A leucine, flanked by a proline in a surface loop, marks one edge of the binding site on the FeoA domain protein of Clostridium baratii. The binder is a nanobody, numbered sequentially along its chain. Every structure and outcome here is a model's prediction, and experiments might disagree.

Target: MELINLKPGEHGIIDSIKGDSKLTKRLLALGCIEGTEIIMKMAAPLGDPLIINFRGFDLAIRKKDAKNIILLA

Starting nanobody: EVQLQESGGGLVQAGGSLRLSCAASGSTSSILVYGWYRQAPGKQREVVAVITDDGGATYVDSVKGRFTISRDNAKNTVYLQMNSLKPEDTAVYYCNVLLAGPDLGQEWGKGTLVTVSS

The predicted pose of the binder on its target:
């Protein structure tokens, strides 16, 4: 299941993060890895970016990058 | 808390260009998304463009190819370059930020008027 399928307020557990991008490295540095619980808080106007929370941190991520974040079913 | 100050509005002929600026001050590390919105007379406020801290930008279809949102992280300033202006772009333009926090707060600027004459 992709992160983009979560509704506001829903949670998921990260199964995998695809790619080796600046976003991937930023997530790792913040402790956002496989097994981390992630909360979808809202989509910004126009539907992009998405606002997520993990471990108490709020982060804006682009919808195209969110497709690389796979959640456990 | 964050304070926003817009500048750069004015009167311009159709086909012309303007560049709007929005300087942010205060707790700027909490800003998740910068945005430009506009409100034409008698209409609801609408989103024009948004930009993230990594520079990713999204635009409403009516301005794609004509407007460019950008930011200068060192100055905590976001810009809207408006080219090929049309009379229908006439509006008060507002800077907006979405803020980190339990309620994902927002702050708005006072607005700057852009008038495009035909």
């Amino acid at each position: 299941m992709e992160l983009i399928n979560l509704k506001p307020g829903e949670h998921g557990i990260i199964d995998s993060i695809k790619g080796d991008s600046k976003l991937t490295k930023r997530l790792l540095a913040l402790g956002c890895i496989e097994g981390t619980e992630i909360i979808m808080k809202m989509a910004a106007p126009l539907g992009d970016p998405l606002i997520i929370n993990f471990r108490g941190f709020d982060l804006a991520i682009r919808k195209k990058d969110a497709k690389n974040i796979i959640l456990l079913a | 808390e964050v304070q926003l100050q817009e500048s750069g509005g004015g009167l311009v002929q159709a086909g012309g260009s303007l560049r709007l600026s929005c300087a942010a001050s205060g707790s700027t590390s909490s800003i998740l998304v910068y945005g430009w919105y506009r409100q034409a007379p008698g209409k609801q406020r609408e989103v024009v463009a948004v930009i993230t801290d990594d520079g990713g930008a999204t635009y409403v279809d009516s301005v794609k190819g004509r407007f460019t949102i950008s930011r200068d992280n060192a100055k905590n300033t976001v810009y809207l370059q408006m080219n090929s202006l049309k009379p229908e772009d006439t509006a008060v333009y507002y800077c907006n930020v979405l803020l980190a926090g339990p309620d994902l707060g927002q702050e708005w600027g006072k607005g700057t008027l852009v008038t495009v004459s035909s």

At the start, the nanobody's Val47, Thr58 and Val60 rest against that leucine, target Leu46, while CDR1 and CDR3 cover a strand surface around target Ile51. Each step mutates the current lead, the best design so far.

The first step changes CDR1 Leu32 to Asn, and predicted binding declines sharply. The leucine lies against target Ile51 and Asp58, whereas the variant cannot be placed reliably. A polar amide probably suits this partly hydrophobic spot poorly.

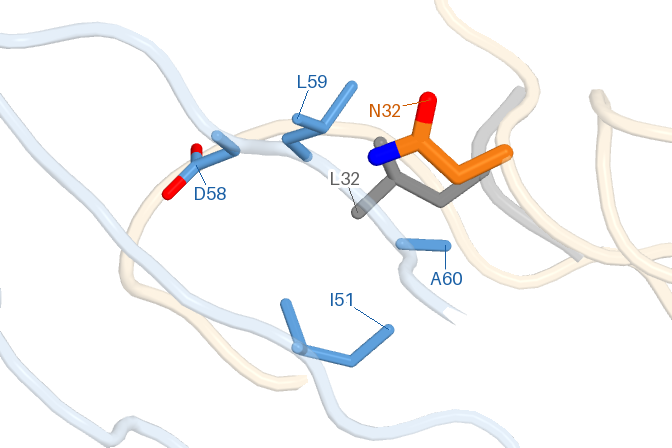
Leu32 to Asn, overlaid on the earlier pose by target Ile51 and Asp58, with the old side chain gray, the new orange and target residues blue. Dashes in these pictures mark polar contacts in a single prediction; the discussion ignores those that don't recur across predictions.

The variant with Gly56 to Ala in CDR2 and Leu104 to Pro in CDR3 is predicted to bind worse, and its pose is uncertain. Gly56 only grazes target Arg62, but Leu104 covers target Lys41, Met42 and Ile51. Losing that cover is a plausible cause, though the mutations are not separated.

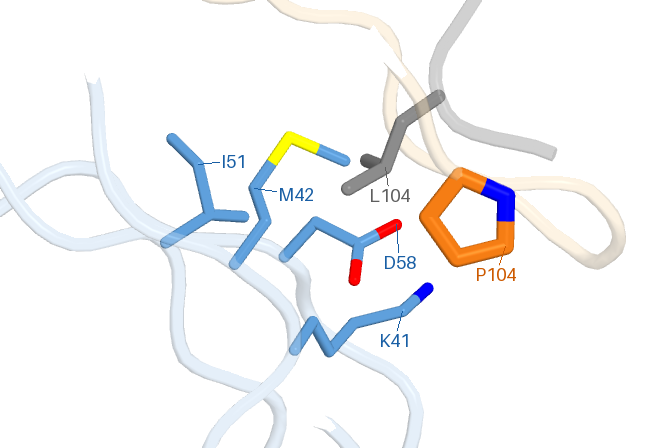
Leu104 to Pro near target Lys41, Met42 and Ile51.

Mutate CDR2 Thr52 to Asp and the nanobody becomes a stronger predicted binder, the new lead. Threonine leans on target Pro49, while aspartate only brushes Pro49, Ala60 and Arg62. These contacts hardly explain the gain, though a negative charge near the arginine may help.

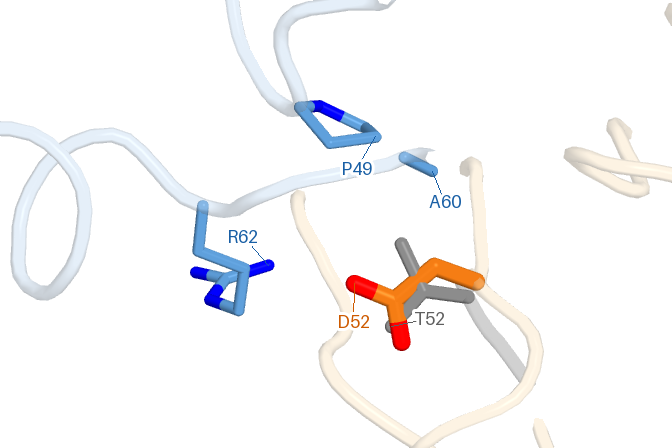
Thr52 to Asp beside target Pro49, Ala60 and Arg62.

Next, CDR2 receives Val50 to His, Gly56 to Glu and Thr58 to Asp. Predicted binding improves, and all are carried forward. Where valine scarcely reached the target, His50 lies along its Ala44, Pro45 and Leu46 and hydrogen-bonds to the Leu46 backbone. Glu56 forms salt bridges with target Arg62 and Lys64. The nanobody's Asp58 stays against Leu46 and, like Asp52, now pairs with Arg62. Together these gains seem to outweigh placing Asp58 near target Asp48 and losing a salt bridge from nanobody Asp53 to target Arg26.

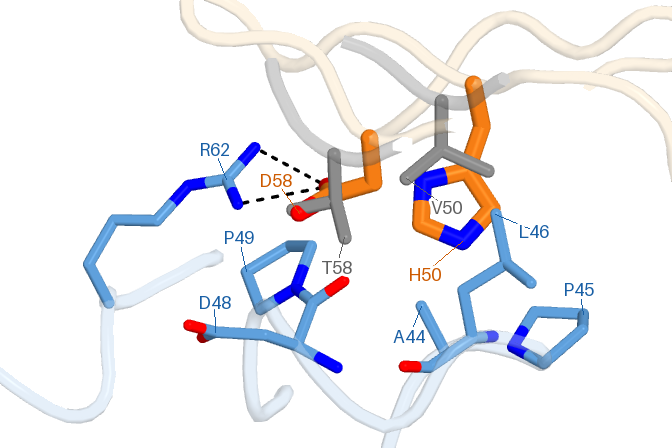
Val50 to His and Thr58 to Asp around target Pro45, Leu46, Asp48 and Arg62.

The CDR3 variant Pro102 to Trp with Leu104 to Arg binds worse in the model. Tryptophan, like proline, makes only glancing contact, and arginine abandons the leucine's place on target Lys41, Met42 and Ile51, perhaps repelled by the lysine. Nanobody Leu98 shifts from Ile51 to target Ala44, and Gly101 loses its backbone bond to Lys41.

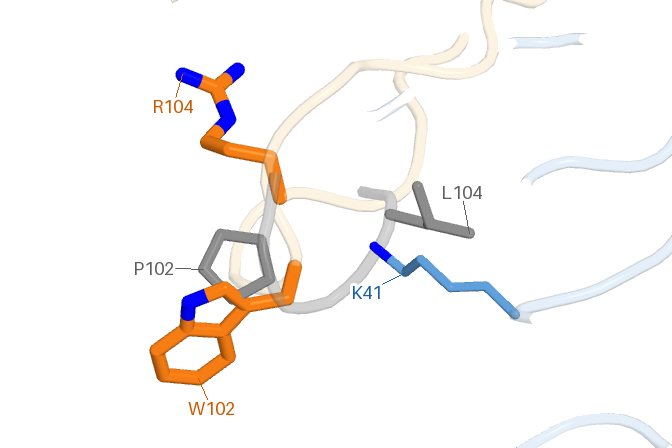
Pro102 to Trp and Leu104 to Arg near target Lys41, with the old binder overlaid on the new pose.

Return Glu56 to Gly and predicted binding stays about level, so the lead stands. The salt bridges to target Arg62 and Lys64 vanish, as does a backbone bond to Arg62. Evidently the glutamate adds little, perhaps because water competes for these charges.

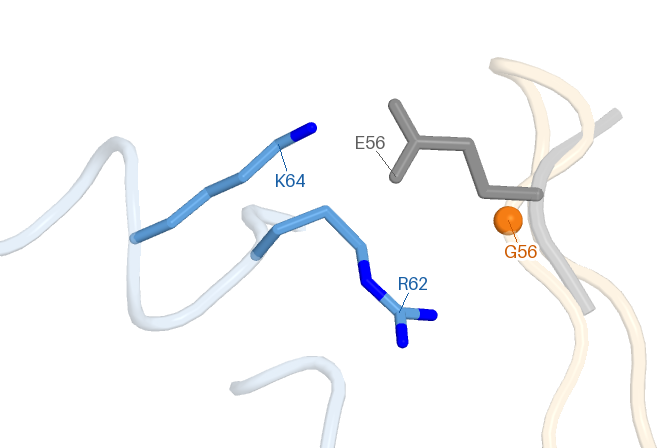
Glu56 to Gly beside target Arg62 and Lys64.

Another step combines Val33 to Glu in CDR1 with Asp54 to Glu and Asp58 to Asn in CDR2. The modelled result is a steep decline, with no dependable pose. Glu33 would bring charge toward target Pro49 and Ile51, Asn58 cannot keep the salt bridge to target Arg62, and Glu54 may disturb one to target Lys22. Any of these could contribute.

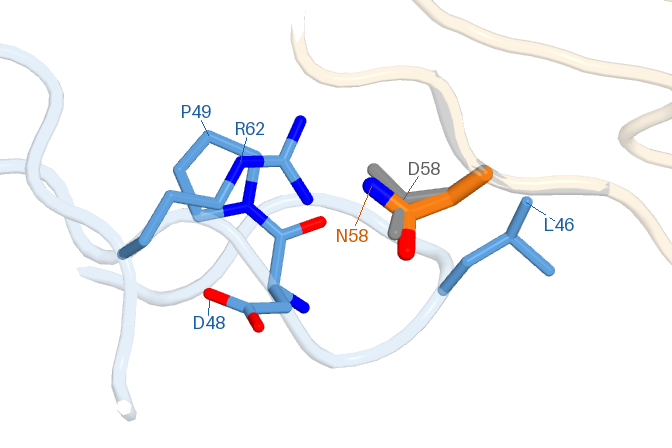
Asp58 to Asn, overlaid on the earlier pose by target Leu46, Asp48 and Arg62.

The variant carrying Val33 to Trp, Glu56 to Val and Ala57 to Val is expected to bind far worse. Tryptophan reaches target Pro45 and Ile51, but nanobody His50 loses its hydrogen bond to the target loop, suggesting crowding. Val56 keeps the backbone bond to target Arg62 without the salt bridges, and position 57 remains peripheral.

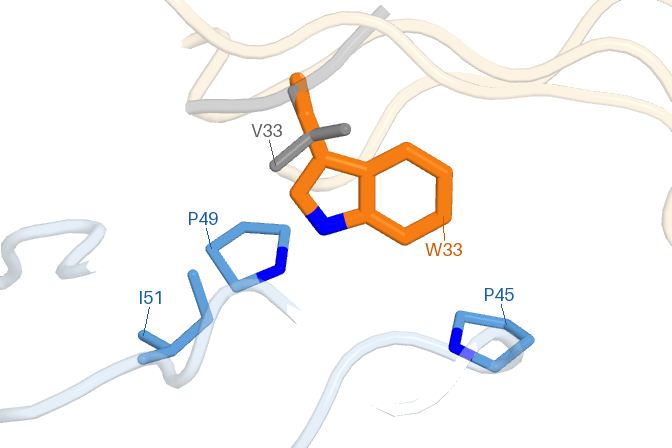
Val33 to Trp among target Pro45, Pro49 and Ile51.

Introduce Val33 to Leu, His50 to Val and Glu56 to Gly, and predicted binding roughly matches the lead, which is retained. Leu33 settles on target Pro49 and nanobody Asp53 regains target Arg26. These gains may offset the loss of the histidine's loop contacts, the glutamate's salt bridges and the contact of nanobody Leu32 with target Ile51.

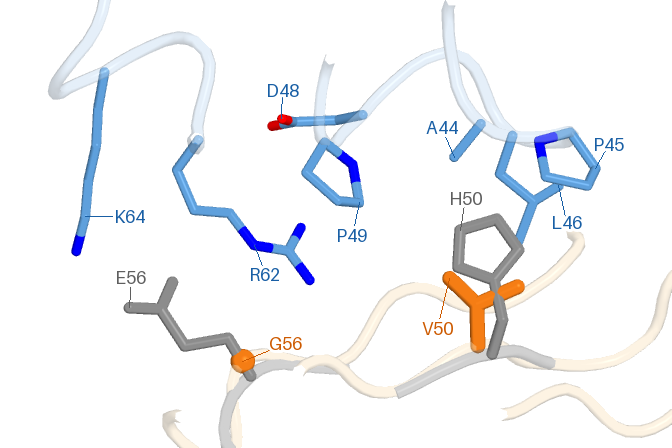
His50 to Val and Glu56 to Gly near target Leu46, Arg62 and Lys64.

The nanobody's Asp58 then goes to Met, and computed binding falls steeply. Methionine touches target Leu46 and Asp48 but cannot pair with Arg62. Nanobody Asp52 also loses its salt bridge to Arg62, and Glu56 its bridge to target Lys64, so the aspartate appears to support a wider polar network.

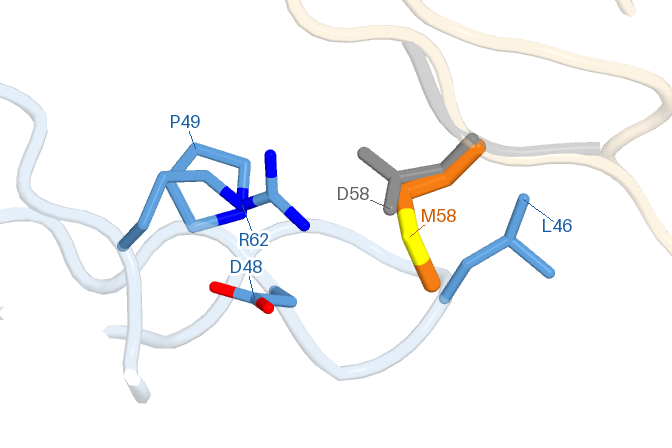
Asp58 to Met among target Leu46, Asp48 and Arg62.

The Leu32 to Phe variant is predicted to bind far worse. The ring meets the same target residues, Ile51 and Asp58, but nanobody Leu98 loses its hold on Ile51. Shape seems to matter here as well as hydrophobicity.

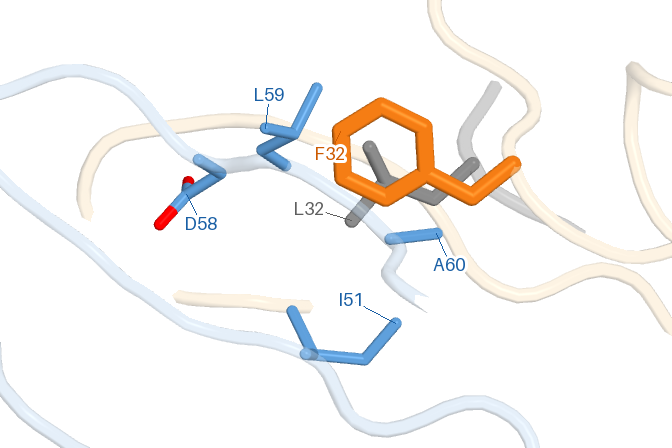
Leu32 to Phe against target Ile51 and Asp58.

Combine His50 to Val with Leu98 to Tyr and Ala100 to Ile, and the model gives a much weaker binder with no settled pose. In the lead, Leu98 fits against target Met42 and Ile51, and Ala100 against target Asp58. Since Val50 was tolerated in an earlier combination, extra bulk in CDR3 is the likelier problem.

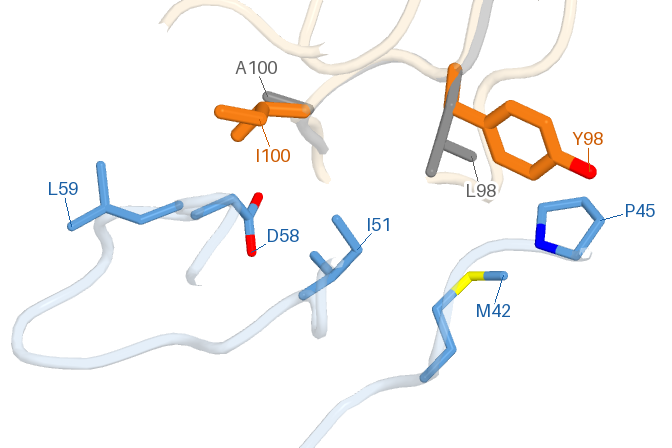
Leu98 to Tyr and Ala100 to Ile, overlaid on the earlier pose by target Met42, Ile51 and Asp58.

The next mutations are Leu32 to Met, Glu56 to Ala and Leu98 to Met, and predicted binding drops heavily. The methionines keep the leucines' partners and add target Leu59 and Ala44, so contacts do not explain the loss. Ala56 forfeits salt bridges that seemed dispensable, which hints that flexible methionines fit less well than branched leucines.

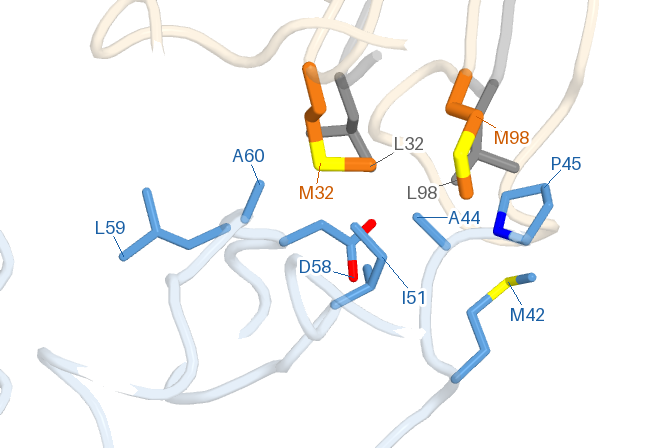
Leu32 to Met and Leu98 to Met around target Met42, Ala44, Ile51 and Leu59.

The variant with Val33 to Leu and Asp53 to Thr binds better in the model and becomes the lead. Leucine rests on target Pro49, which valine only skims, while neither residue at 53 makes a lasting contact. Better nonpolar packing is a reasonable explanation, though neither mutation is tested alone.

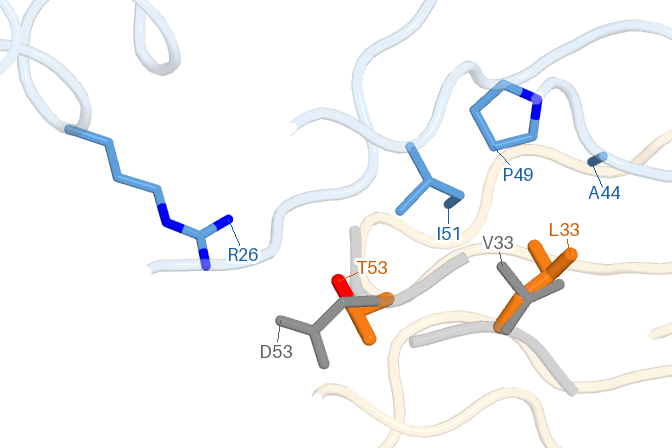
Val33 to Leu and Asp53 to Thr, with target Pro49, Ile51 and Arg26.

Make Gly101 to Thr and Pro102 to Leu, and the nanobody is a weaker predicted binder. Their backbone hydrogen bonds disappear, from Gly101 to target Lys41 and Asp58 and from Pro102 to Lys41, and nanobody Ala100 leaves target Asp58. Glycine and proline probably shape the turn that presents this backbone.

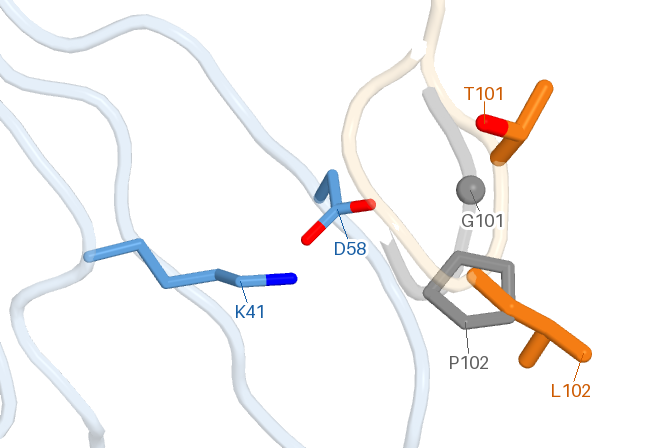
Gly101 to Thr and Pro102 to Leu beside target Lys41 and Asp58.

A further step pairs Leu33 to Tyr with Gly101 to Asn, and expected binding declines greatly. Tyrosine trades target Pro49 for Ala44 and Ile51, while Asn101 loses the glycine's backbone bonds and makes no stable contact. Either a misfitting ring or a distorted turn could be responsible.

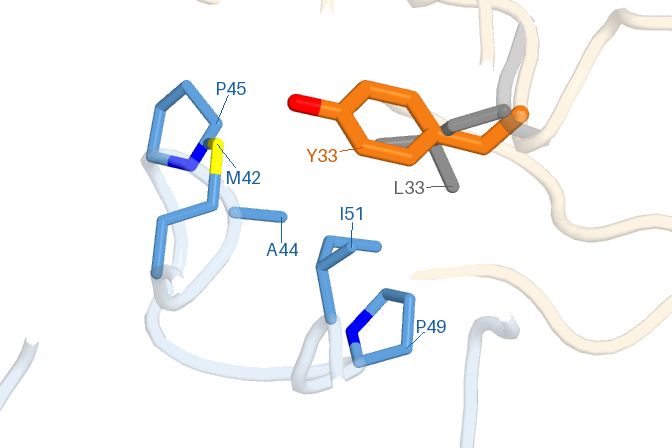
Leu33 to Tyr among target Ala44, Pro49 and Ile51.

The variant with His50 to Val and nanobody Asp58 to Thr is computed to bind far worse. Valine gives up the histidine's grip on the target loop. Threonine stays on target Leu46 but offers Arg62 a hydrogen bond in place of a salt bridge.

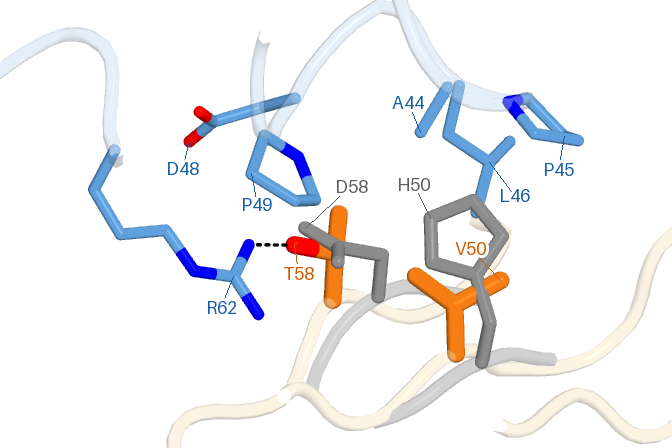
His50 to Val and Asp58 to Thr near target Pro45, Leu46 and Arg62.

Mutate only the nanobody's Asp58 to Thr and predicted binding is weaker, though less drastically. Threonine again hydrogen-bonds to target Arg62, suggesting that the charge is worth having despite nearby target Asp48. Comparison with the previous step implies that His50 also helps, at least alongside Thr58.

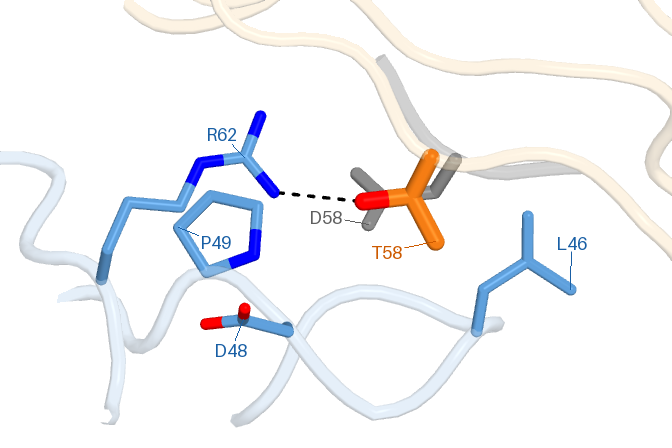
Asp58 to Thr among target Leu46, Asp48 and Arg62.

The best design overall carries Leu33, His50, Asp52, Thr53, Glu56 and Asp58. It has a confidently modelled interface and is predicted to bind far better than the start.

Final nanobody: EVQLQESGGGLVQAGGSLRLSCAASGSTSSILLYGWYRQAPGKQREVVAHIDTDGEADYVDSVKGRFTISRDNAKNTVYLQMNSLKPEDTAVYYCNVLLAGPDLGQEWGKGTLVTVSS

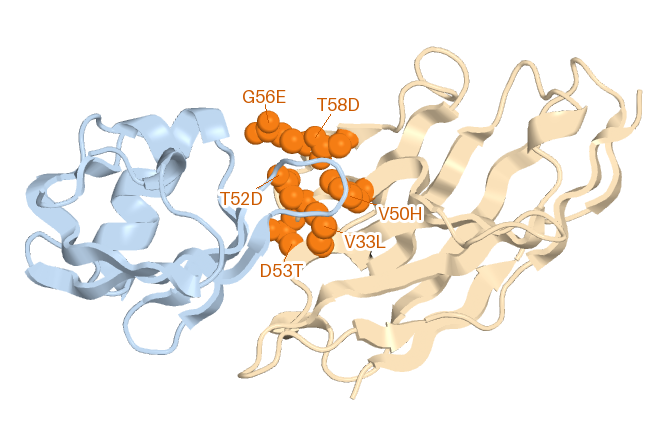
The final complex, with the target pale blue, the nanobody pale orange and mutated side chains as orange spheres.

The predictions favor closely fitted aliphatic side chains on this target's nonpolar surface: nanobody leucines at 32, 98 and 104 around target Ile51 and Met42, and probably another at 33 on target Pro49. They favor nanobody Val47 and His50 along the target's Leu46 loop, and aspartates at 52 and 58 facing target Arg62, with the glutamate at 56 optional. In CDR3, they favor keeping Ala100, Gly101 and Pro102, which hold the backbone against target Lys41 and Asp58. They weigh against aromatic bulk at nanobody positions 32, 33 and 98, polar or charged replacements for the leucines, side chains at 101, and removing the charge at 58, although several of these warnings rest on combined mutations.